# A nanobody against a Deinococcus DUF6924 protein

A tryptophan in a helix marks this site on a DUF6924 domain-containing protein from Deinococcus. Around it lie loops bearing phenylalanine, methionine and leucine, along with several polar side chains. The binder is a 123-residue nanobody. Nothing here is measured in a lab: every structure and every ranking is a computer prediction.

Target sequence: MPFTLPEPDDLTSLLVRTDYSDNDSWQTALAAATAPVQLAEMPTPFVARFTIVEHADYDGLSIAALSAALHDSALNELFVVDKVSTTEEEHTLLVVHVDEADGGAIHSFRVSPEYAWAVQNNLCLANMDFQEFAVNVDRDGVYRGGSTPTSSDGA

Starting nanobody: QVQLVESGGGLVQAGGSLRLSCAASGRTFTVFGMAWFRQAPGKEREFVAAVLLLGETNYADSVKGRFTISRDNAKNTVFLQMNSLKPEDTAVYYCAARVLDRGPGRSKFYLYWGQGTQVTVSS

Predicted starting complex, target first:
Amino acid sequence: MPFTLPEPDDLTSLLVRTDYSDNDSWQTALAAATAPVQLAEMPTPFVARFTIVEHADYDGLSIAALSAALHDSALNELFVVDKVSTTEEEHTLLVVHVDEADGGAIHSFRVSPEYAWAVQNNLCLANMDFQEFAVNVDRDGVYRGGSTPTSSDGA
Amino acid sequence: QVQLVESGGGLVQAGGSLRLSCAASGRTFTVFGMAWFRQAPGKEREFVAAVLLLGETNYADSVKGRFTISRDNAKNTVFLQMNSLKPEDTAVYYCAARVLDRGPGRSKFYLYWGQGTQVTVSS
């Protein structure tokens, strides 16, 4: 069956669950992604806001399948809690985007839970483009708030 | 680099109102949150109010119900509507912004401060 993305709630982004092997691990990864982030100088905590997308048929969906569904939608990007999210200690989220106009564009990167709010808040408002985060990932492909773009980070 | 410029301060009678504004300007930056702090003579700087990119707000208990923070994301400007002013509200009010500075060769989160604007509430 074709995978069809719902419309997100206002000011939210879609978060798609693709690993159904263990519900406790899913809940842990979801809690990490939605945890309020308190910055010492800004007393109001930052939070990523998601519309959760779950269906048994979504188990193990590839980036290609997610990108195809995104291409067929009015959405620019989506967030994913996948096997990496649920099984690895950092609980990174996958961020997926389809760039119709740029054959060299990055189609996905991972974001640490500590910075999911920054990515989600700006993308849901179209205040920053997907590529502005994607070019600032660390050497391992994870966005952790942006690094100095020196040779030590990924040359 | 980002600059914050406050305006709207002045002298007002107790019970009166003032509206402060703070505009962020510069190149290649994104504002995630803006806040007002204040510092009265001989006191430590204290938090007043904050508003985040998605519209979440927070207020110090001392101003809740009297002050309203808002922002215009398109202009990177934050406002503080101050009603029912008391002599205890007399202070220099500082704008602060949590910013992602996306300048050439750098992308990092910073906290920027304005120079402050004086608010004086007379009895």

Residues are numbered sequentially along each chain, without an antibody numbering scheme. CDR1, CDR2 and CDR3 are the nanobody's binding loops. Each step makes substitutions in the reference, the best nanobody so far, which changes only when a variant outranks it.

## Step 1: Arg98Lys + Arg106Glu + Phe109Ile

Problem: What happens when CDR3 swaps one positive residue, reverses a charge and loses a ring?

Solution: The variant ranks far lower, with no reliable pose. In the reference, Arg98 lies against target Leu39, Met42 and Phe46, while Phe109 covers target Tyr115, Trp117, Ala118 and Gly145. Arg106 has no stable partner. Isoleucine may be a poor stand-in for a broad ring, though any of the substitutions could be responsible.

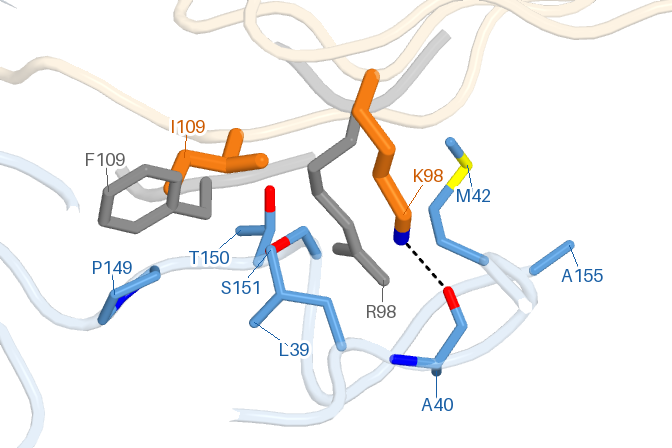
Arg98Lys and Phe109Ile near target Leu39 and Met42, with old side chains gray, new ones orange and target residues blue. Each close-up shows one of several predicted models, with close polar atoms joined by dashes; the text counts only contacts that most of the models share.

## Step 2: Ala50Asp + Leu52Pro + Gly105Tyr

Problem: Can CDR2 take an acid and a proline while CDR3 gains a tyrosine?

Solution: This design falls far lower and cannot be placed with confidence. Binder Leu52 normally rests on target Thr44 and Phe46, whereas Ala50 and Gly105 only graze the target. Proline shortens that hydrophobic reach and restricts the backbone, and aspartate adds a charge nearby; either could disturb the fit.

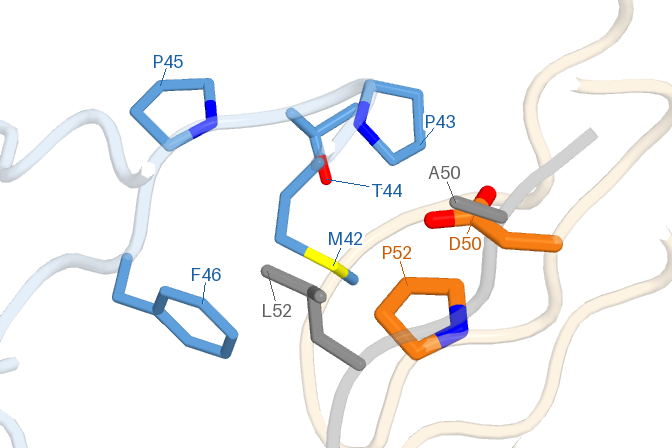
Leu52Pro and Ala50Asp beside target Met42, Thr44 and Phe46.

## Step 3: Arg98Gln + Leu111Met

Problem: How does CDR3 fare with one charge fewer and a more flexible hydrophobic side chain?

Solution: It ranks higher, and this variant becomes the reference. Gln98 keeps target Leu39 and Phe46 but gives up Met42. Binder Met111 now reaches that methionine while retaining target Glu41. A neutral residue may suit this greasy patch, with Met111 covering the vacated surface.

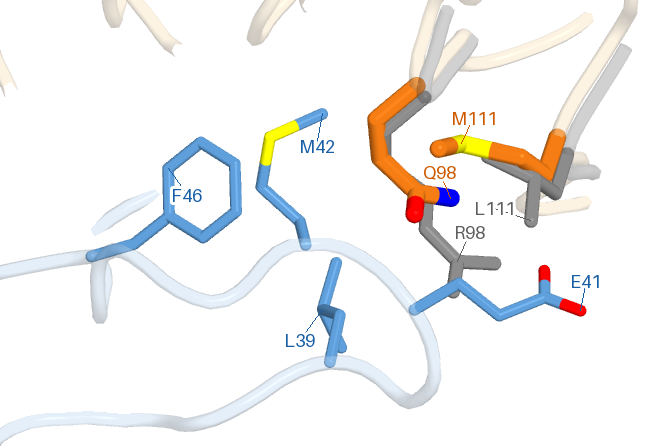
Arg98Gln and Leu111Met with target Leu39, Glu41, Met42 and Phe46.

## Step 4: Phe32Met + Gly105His

Problem: What follows from a methionine in CDR1 and a histidine in CDR3?

Solution: A far lower ranking follows, without a dependable pose. The reference's Phe32 sits among target Phe46, Trp117, Ala118 and Asn122, and its Gly105 just brushes target Asn136. Methionine may be too floppy for that aromatic patch, or the loop may need glycine's backbone freedom.

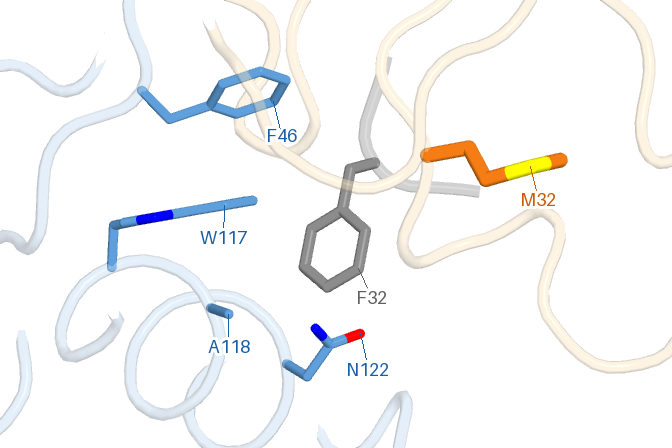
Phe32Met overlaid on the reference pose, near target Phe46 and Trp117.

## Step 5: Phe32Leu + Leu100Tyr + Arg102Leu

Problem: What if CDR1 gives up a ring while CDR3 gains one and drops an arginine?

Solution: The design ranks far higher, and all three substitutions carry forward. Leu32 keeps target Phe46 and Trp117 while releasing Ala118 and Asn122. Tyr100 retains target Met128 and adds packing and a hydrogen bond with target Tyr143. Position 102 loses its salt bridge to target Glu132 and now only skims the surface.

Binder Thr30 also gains a hydrogen bond to target Asn127, which binder Leu53 now touches. These additions plausibly outweigh the lost charge pair, but no single substitution can claim the gain.

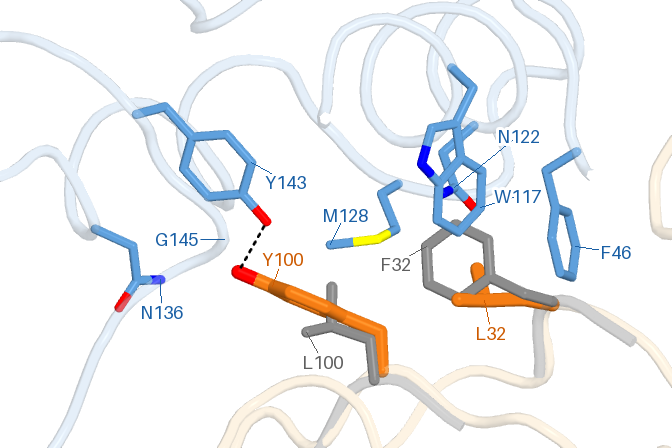
Leu100Tyr and Phe32Leu with target Phe46, Trp117, Met128 and Tyr143.

## Step 6: Leu32Ile + Asn58His

Problem: Does it matter if a CDR1 leucine becomes its isomer and a CDR2 amide becomes histidine?

Solution: The variant ranks far lower. Ile32 still meets target Phe46 and Trp117, and His58 still meets target Thr44. The losses lie elsewhere: binder Thr30 drops its bond to target Asn127, Gln98 leaves target Phe46, and Phe109 leaves target Ala118. Isoleucine branches closer to the backbone and may nudge neighboring loops.

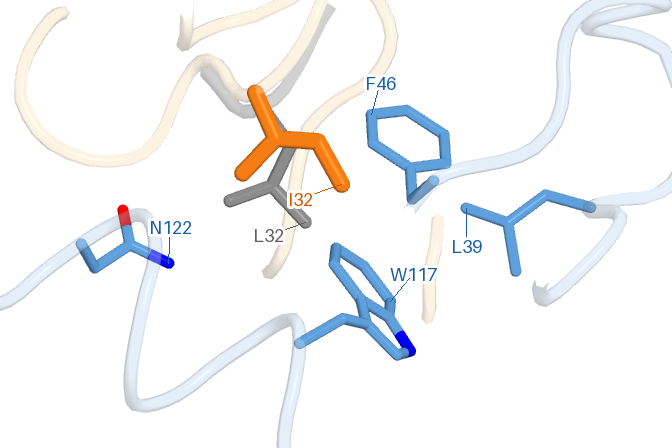
Leu32Ile near target Phe46 and Trp117.

## Step 7: Glu56Leu + Phe109Asn

Problem: Can CDR2 turn more hydrophobic while CDR3 turns more polar?

Solution: The result is far lower, and no trustworthy pose emerges. Leucine cannot form the reference's salt bridge between binder Glu56 and target Arg49. Small, polar asparagine probably also replaces little of Phe109's coverage of target Tyr115 and Trp117.

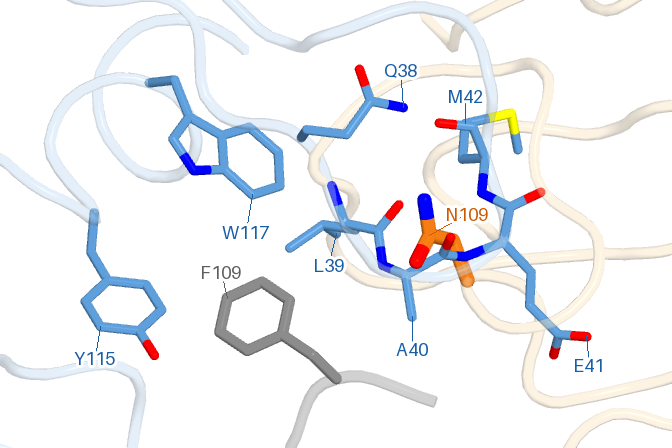
Phe109Asn overlaid on the reference pose, with target Leu39, Tyr115 and Trp117.

## Step 8: Glu56Tyr + Tyr100Trp + Lys108Glu

Problem: What do two new aromatic side chains and a charge reversal do across CDR2 and CDR3?

Solution: They rank far lower, leaving the pose uncertain. Tyr56 lacks the charge to pair with target Arg49, and Trp100 lacks the hydroxyl that presumably bonds to target Tyr143. The binder also gives up Lys108, which lies along target Gly145 and Gly146. These effects cannot be separated.

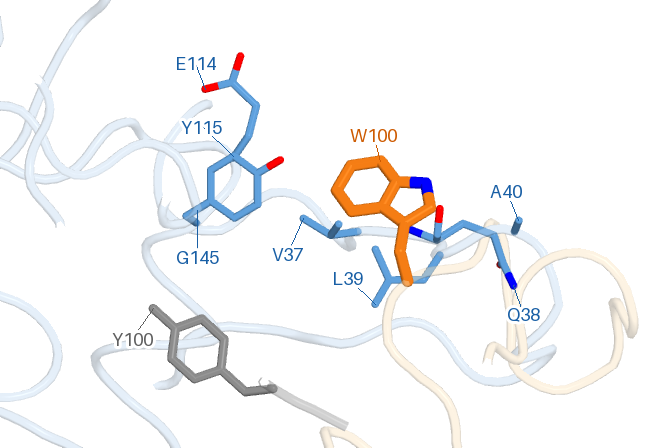
Tyr100Trp overlaid on the reference pose, with target Leu39, Tyr115 and Gly145.

## Step 9: Leu52Ile + Leu54Ile + Tyr100Phe

Problem: How do three conservative swaps in CDR2 and CDR3 compare with the reference?

Solution: Together they land far lower. Ile52 keeps target Thr44 and Phe46 but loses Met42, and Ile54 trades target Asn121 and Leu125 for Leu11. Phe100 has no lasting contact, suggesting that tyrosine's hydroxyl helps hold the ring by target Tyr143. Binder Phe109 also loses target Ala118 and Gly145.

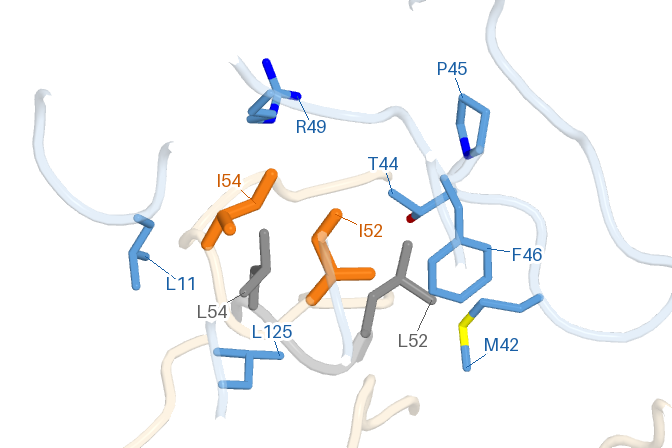
Leu54Ile and Leu52Ile with target Leu11, Met42, Phe46 and Leu125.

## Step 10: Leu52Met + Leu53Trp

Problem: Is there room in CDR2 for longer and bulkier hydrophobic residues?

Solution: The pair ranks far lower and yields no convincing pose. In the reference, Leu52 fits against target Met42, Thr44 and Phe46, and Leu53 against target Asn121, Asn122, Leu125 and Asn127. Tryptophan may crowd that closely surrounded position, although methionine's different shape could also matter.

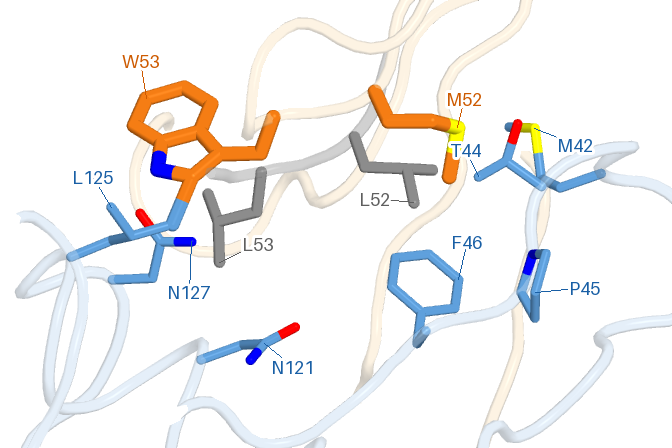
Leu53Trp and Leu52Met near target Phe46, Asn121, Leu125 and Asn127.

## Step 11: Val31Ile + Leu32Phe + Gln98Gly

Problem: What if two CDR1 residues grow while a CDR3 side chain disappears?

Solution: The ranking is far lower, and the pose shifts. Phe32 regains target Ala118 and Asn122, but Gly98 has no side chain to cover target Leu39 and Phe46. Ile31 finds no regular partner, and binder Thr30 and Leu53 both lose target Asn127. Local gains apparently fail to offset those losses.

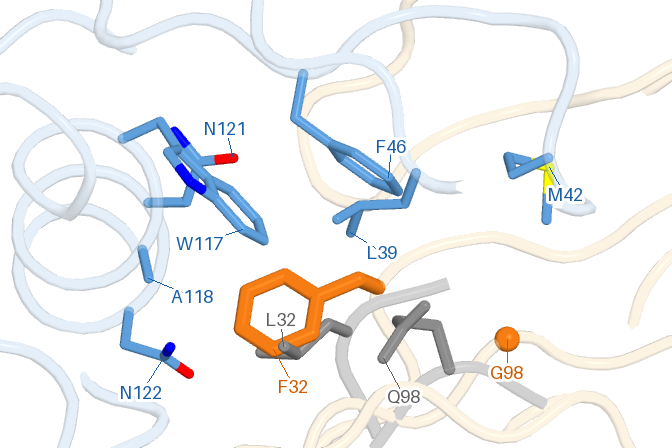
Leu32Phe and Gln98Gly with target Leu39, Phe46 and Trp117.

## Step 12: Leu32Phe + Asn58Asp + Ser107His

Problem: How does phenylalanine in CDR1 fare alongside a CDR2 acid and a CDR3 histidine?

Solution: This combination ranks far lower. All three add something: Phe32 reaches target Ala118 and Asn122, Asp58 hydrogen-bonds to target Thr44, and His107 touches target Gly146. Yet binder Phe37, Leu53 and Tyr100 lose packing on target Pro43, Asn127 and Tyr143, respectively. The larger ring may keep its neighbors from seating closely.

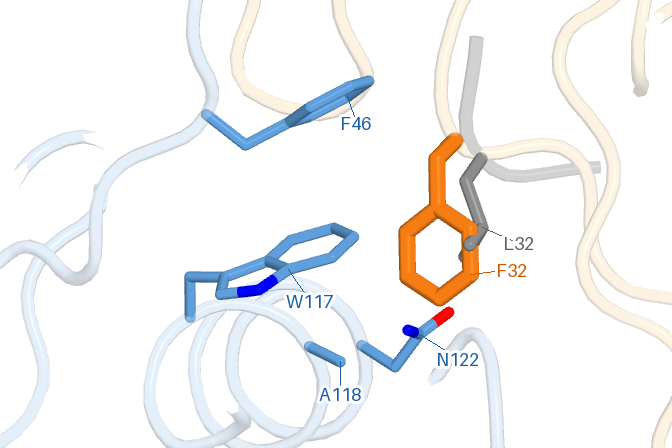
Leu32Phe among target Phe46, Trp117, Ala118 and Asn122.

## Step 13: Leu54Ile + Arg106Asn

Problem: What comes of moving a branch in CDR2 and removing a charge in CDR3?

Solution: The design drops far lower, with no secure placement. Binder Leu54 normally contacts target Arg49, Asn121 and Leu125, while Arg106 scarcely meets target Gly146. That points tentatively to the shape at 54, though arginine could contribute through overall charge.

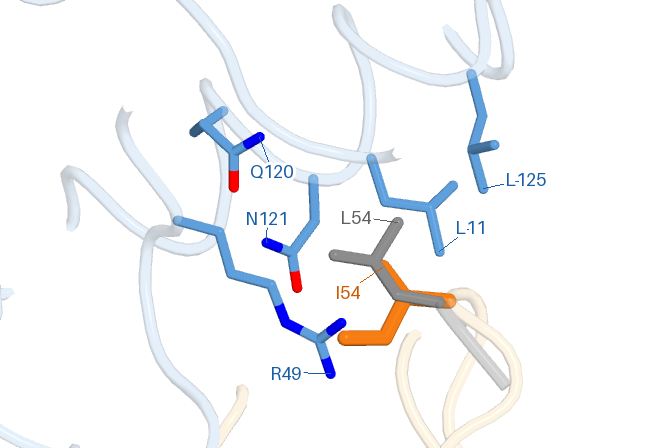
Leu54Ile overlaid on the reference pose, near target Arg49, Asn121 and Leu125.

## Step 14: Leu52Asp + Arg106Asn

Problem: What if that CDR3 substitution accompanies an aspartate in CDR2?

Solution: Again the variant ranks far lower and lacks a credible pose. Aspartate would put a charge where binder Leu52 meets target Met42 and Phe46, and shielding a charge from water is costly. Arg106Asn remains a possible contributor.

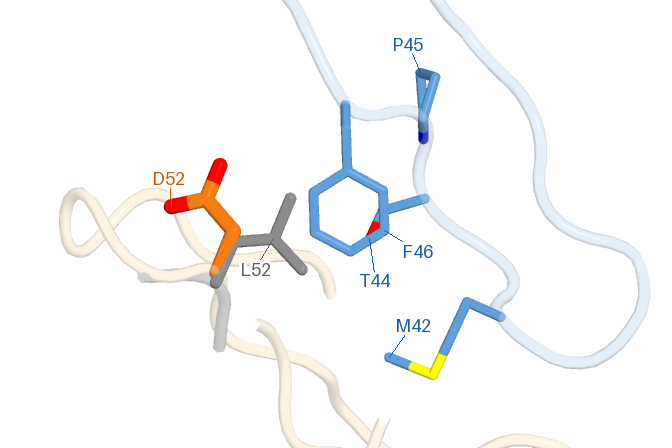
Leu52Asp beside target Met42, Thr44 and Phe46.

## Step 15: Thr30Ile + Leu54Ile + Gly105Asp

Problem: Can CDR1 and CDR2 each accept an isoleucine while CDR3 takes an acid?

Solution: The variant comes out far lower. Ile30 keeps target Met128 but loses the hydrogen bond to Asn127, and binder Met111 leaves target Glu41. Asp105 has no consistent partner. Ile54 retains leucine's contacts and adds target Leu11, so lost packing there does not explain the fall.

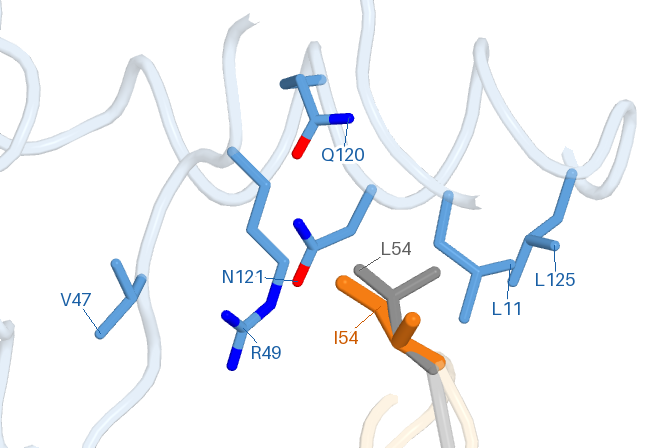
Leu54Ile with target Leu11, Arg49, Asn121 and Leu125.

## Step 16: Met34Leu + Leu52Phe + Phe109Ile

Problem: What happens when one hydrophobic residue in each loop is exchanged for another?

Solution: The trio ranks far lower, with its pose unresolved. Binder Met34 hardly reaches target Met42, so the other positions are likelier causes. Phe52 may be too bulky beside target Phe46, and Ile109 too small to span target Tyr115 and Trp117.

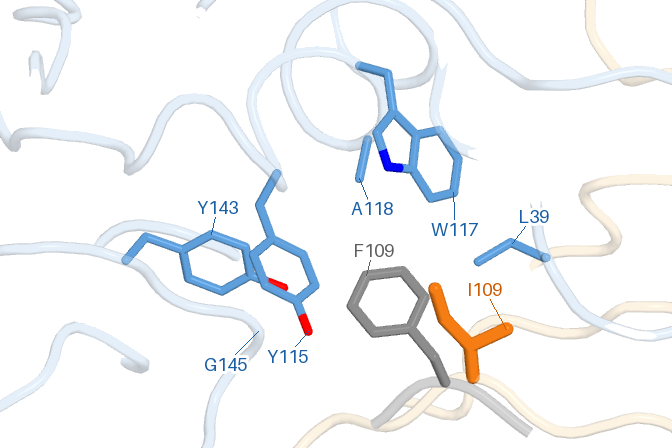
Phe109Ile near target Tyr115, Trp117 and Ala118.

## Step 17: Thr30Arg + Arg106Pro + Tyr110Arg

Problem: How does an arginine in CDR1 fare with a proline and a relocated arginine in CDR3?

Solution: This variant ranks higher and becomes the reference. Arg30 keeps target Met128, packs against Asn127, hydrogen-bonds to its backbone and forms a salt bridge with target Glu132, the partner lost in step 5. Binder Val31 adds a backbone hydrogen bond to Asn127, and Tyr100 gains target Phe133.

Pro106 only grazes target Ser147, and Arg110, like the tyrosine before it, makes no stable contact. Arg30 is the likeliest contributor, although it is not tested alone.

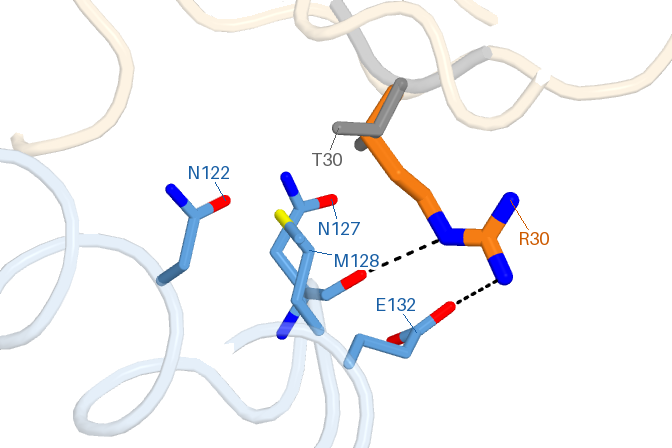
Thr30Arg with target Asn127, Met128 and Glu132.

## What this target wants from a binder

The best design comes from step 17, ranks far higher than the start and has a confidently predicted interface. It carries Thr30Arg + Phe32Leu + Arg98Gln + Leu100Tyr + Arg102Leu + Arg106Pro + Tyr110Arg + Leu111Met.

Final nanobody: QVQLVESGGGLVQAGGSLRLSCAASGRTFRVLGMAWFRQAPGKEREFVAAVLLLGETNYADSVKGRFTISRDNAKNTVFLQMNSLKPEDTAVYYCAAQVYDLGPGPSKFRMYWGQGTQVTVSS

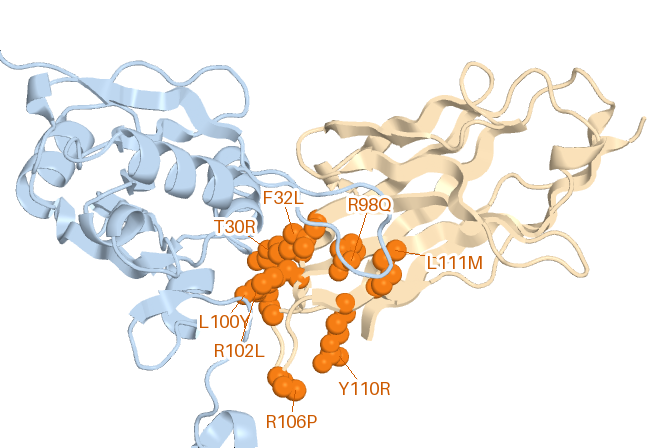
The final complex, with the target pale blue, the binder pale orange and side chains that differ from the start as orange spheres.

The predictions favor a closely fitted hydrophobic center. Binder Leu32 meets target Phe46 and Trp117, while Phe109 spreads across target Tyr115, Trp117 and Ala118. Leucines at binder positions 52, 53 and 54 cover the surface from target Met42 to Leu125. Neutral Gln98, flexible Met111 and the framework's Phe37 and Phe47 line the target loop running from Leu39 to Phe46.

Around that center, they favor specific polar partners: binder Arg30 for target Asn127 and Glu132, Glu56 for target Arg49, and Tyr100 for target Tyr143.

They disfavor variants that reshape the CDR2 leucines, replace Phe109 or Tyr100, remove the acid at 56 or displace Gly105. Because substitutions always come in groups, these preferences remain inferences. Even a conservative swap deserves caution, since a new local contact can come with the loss of others across the interface.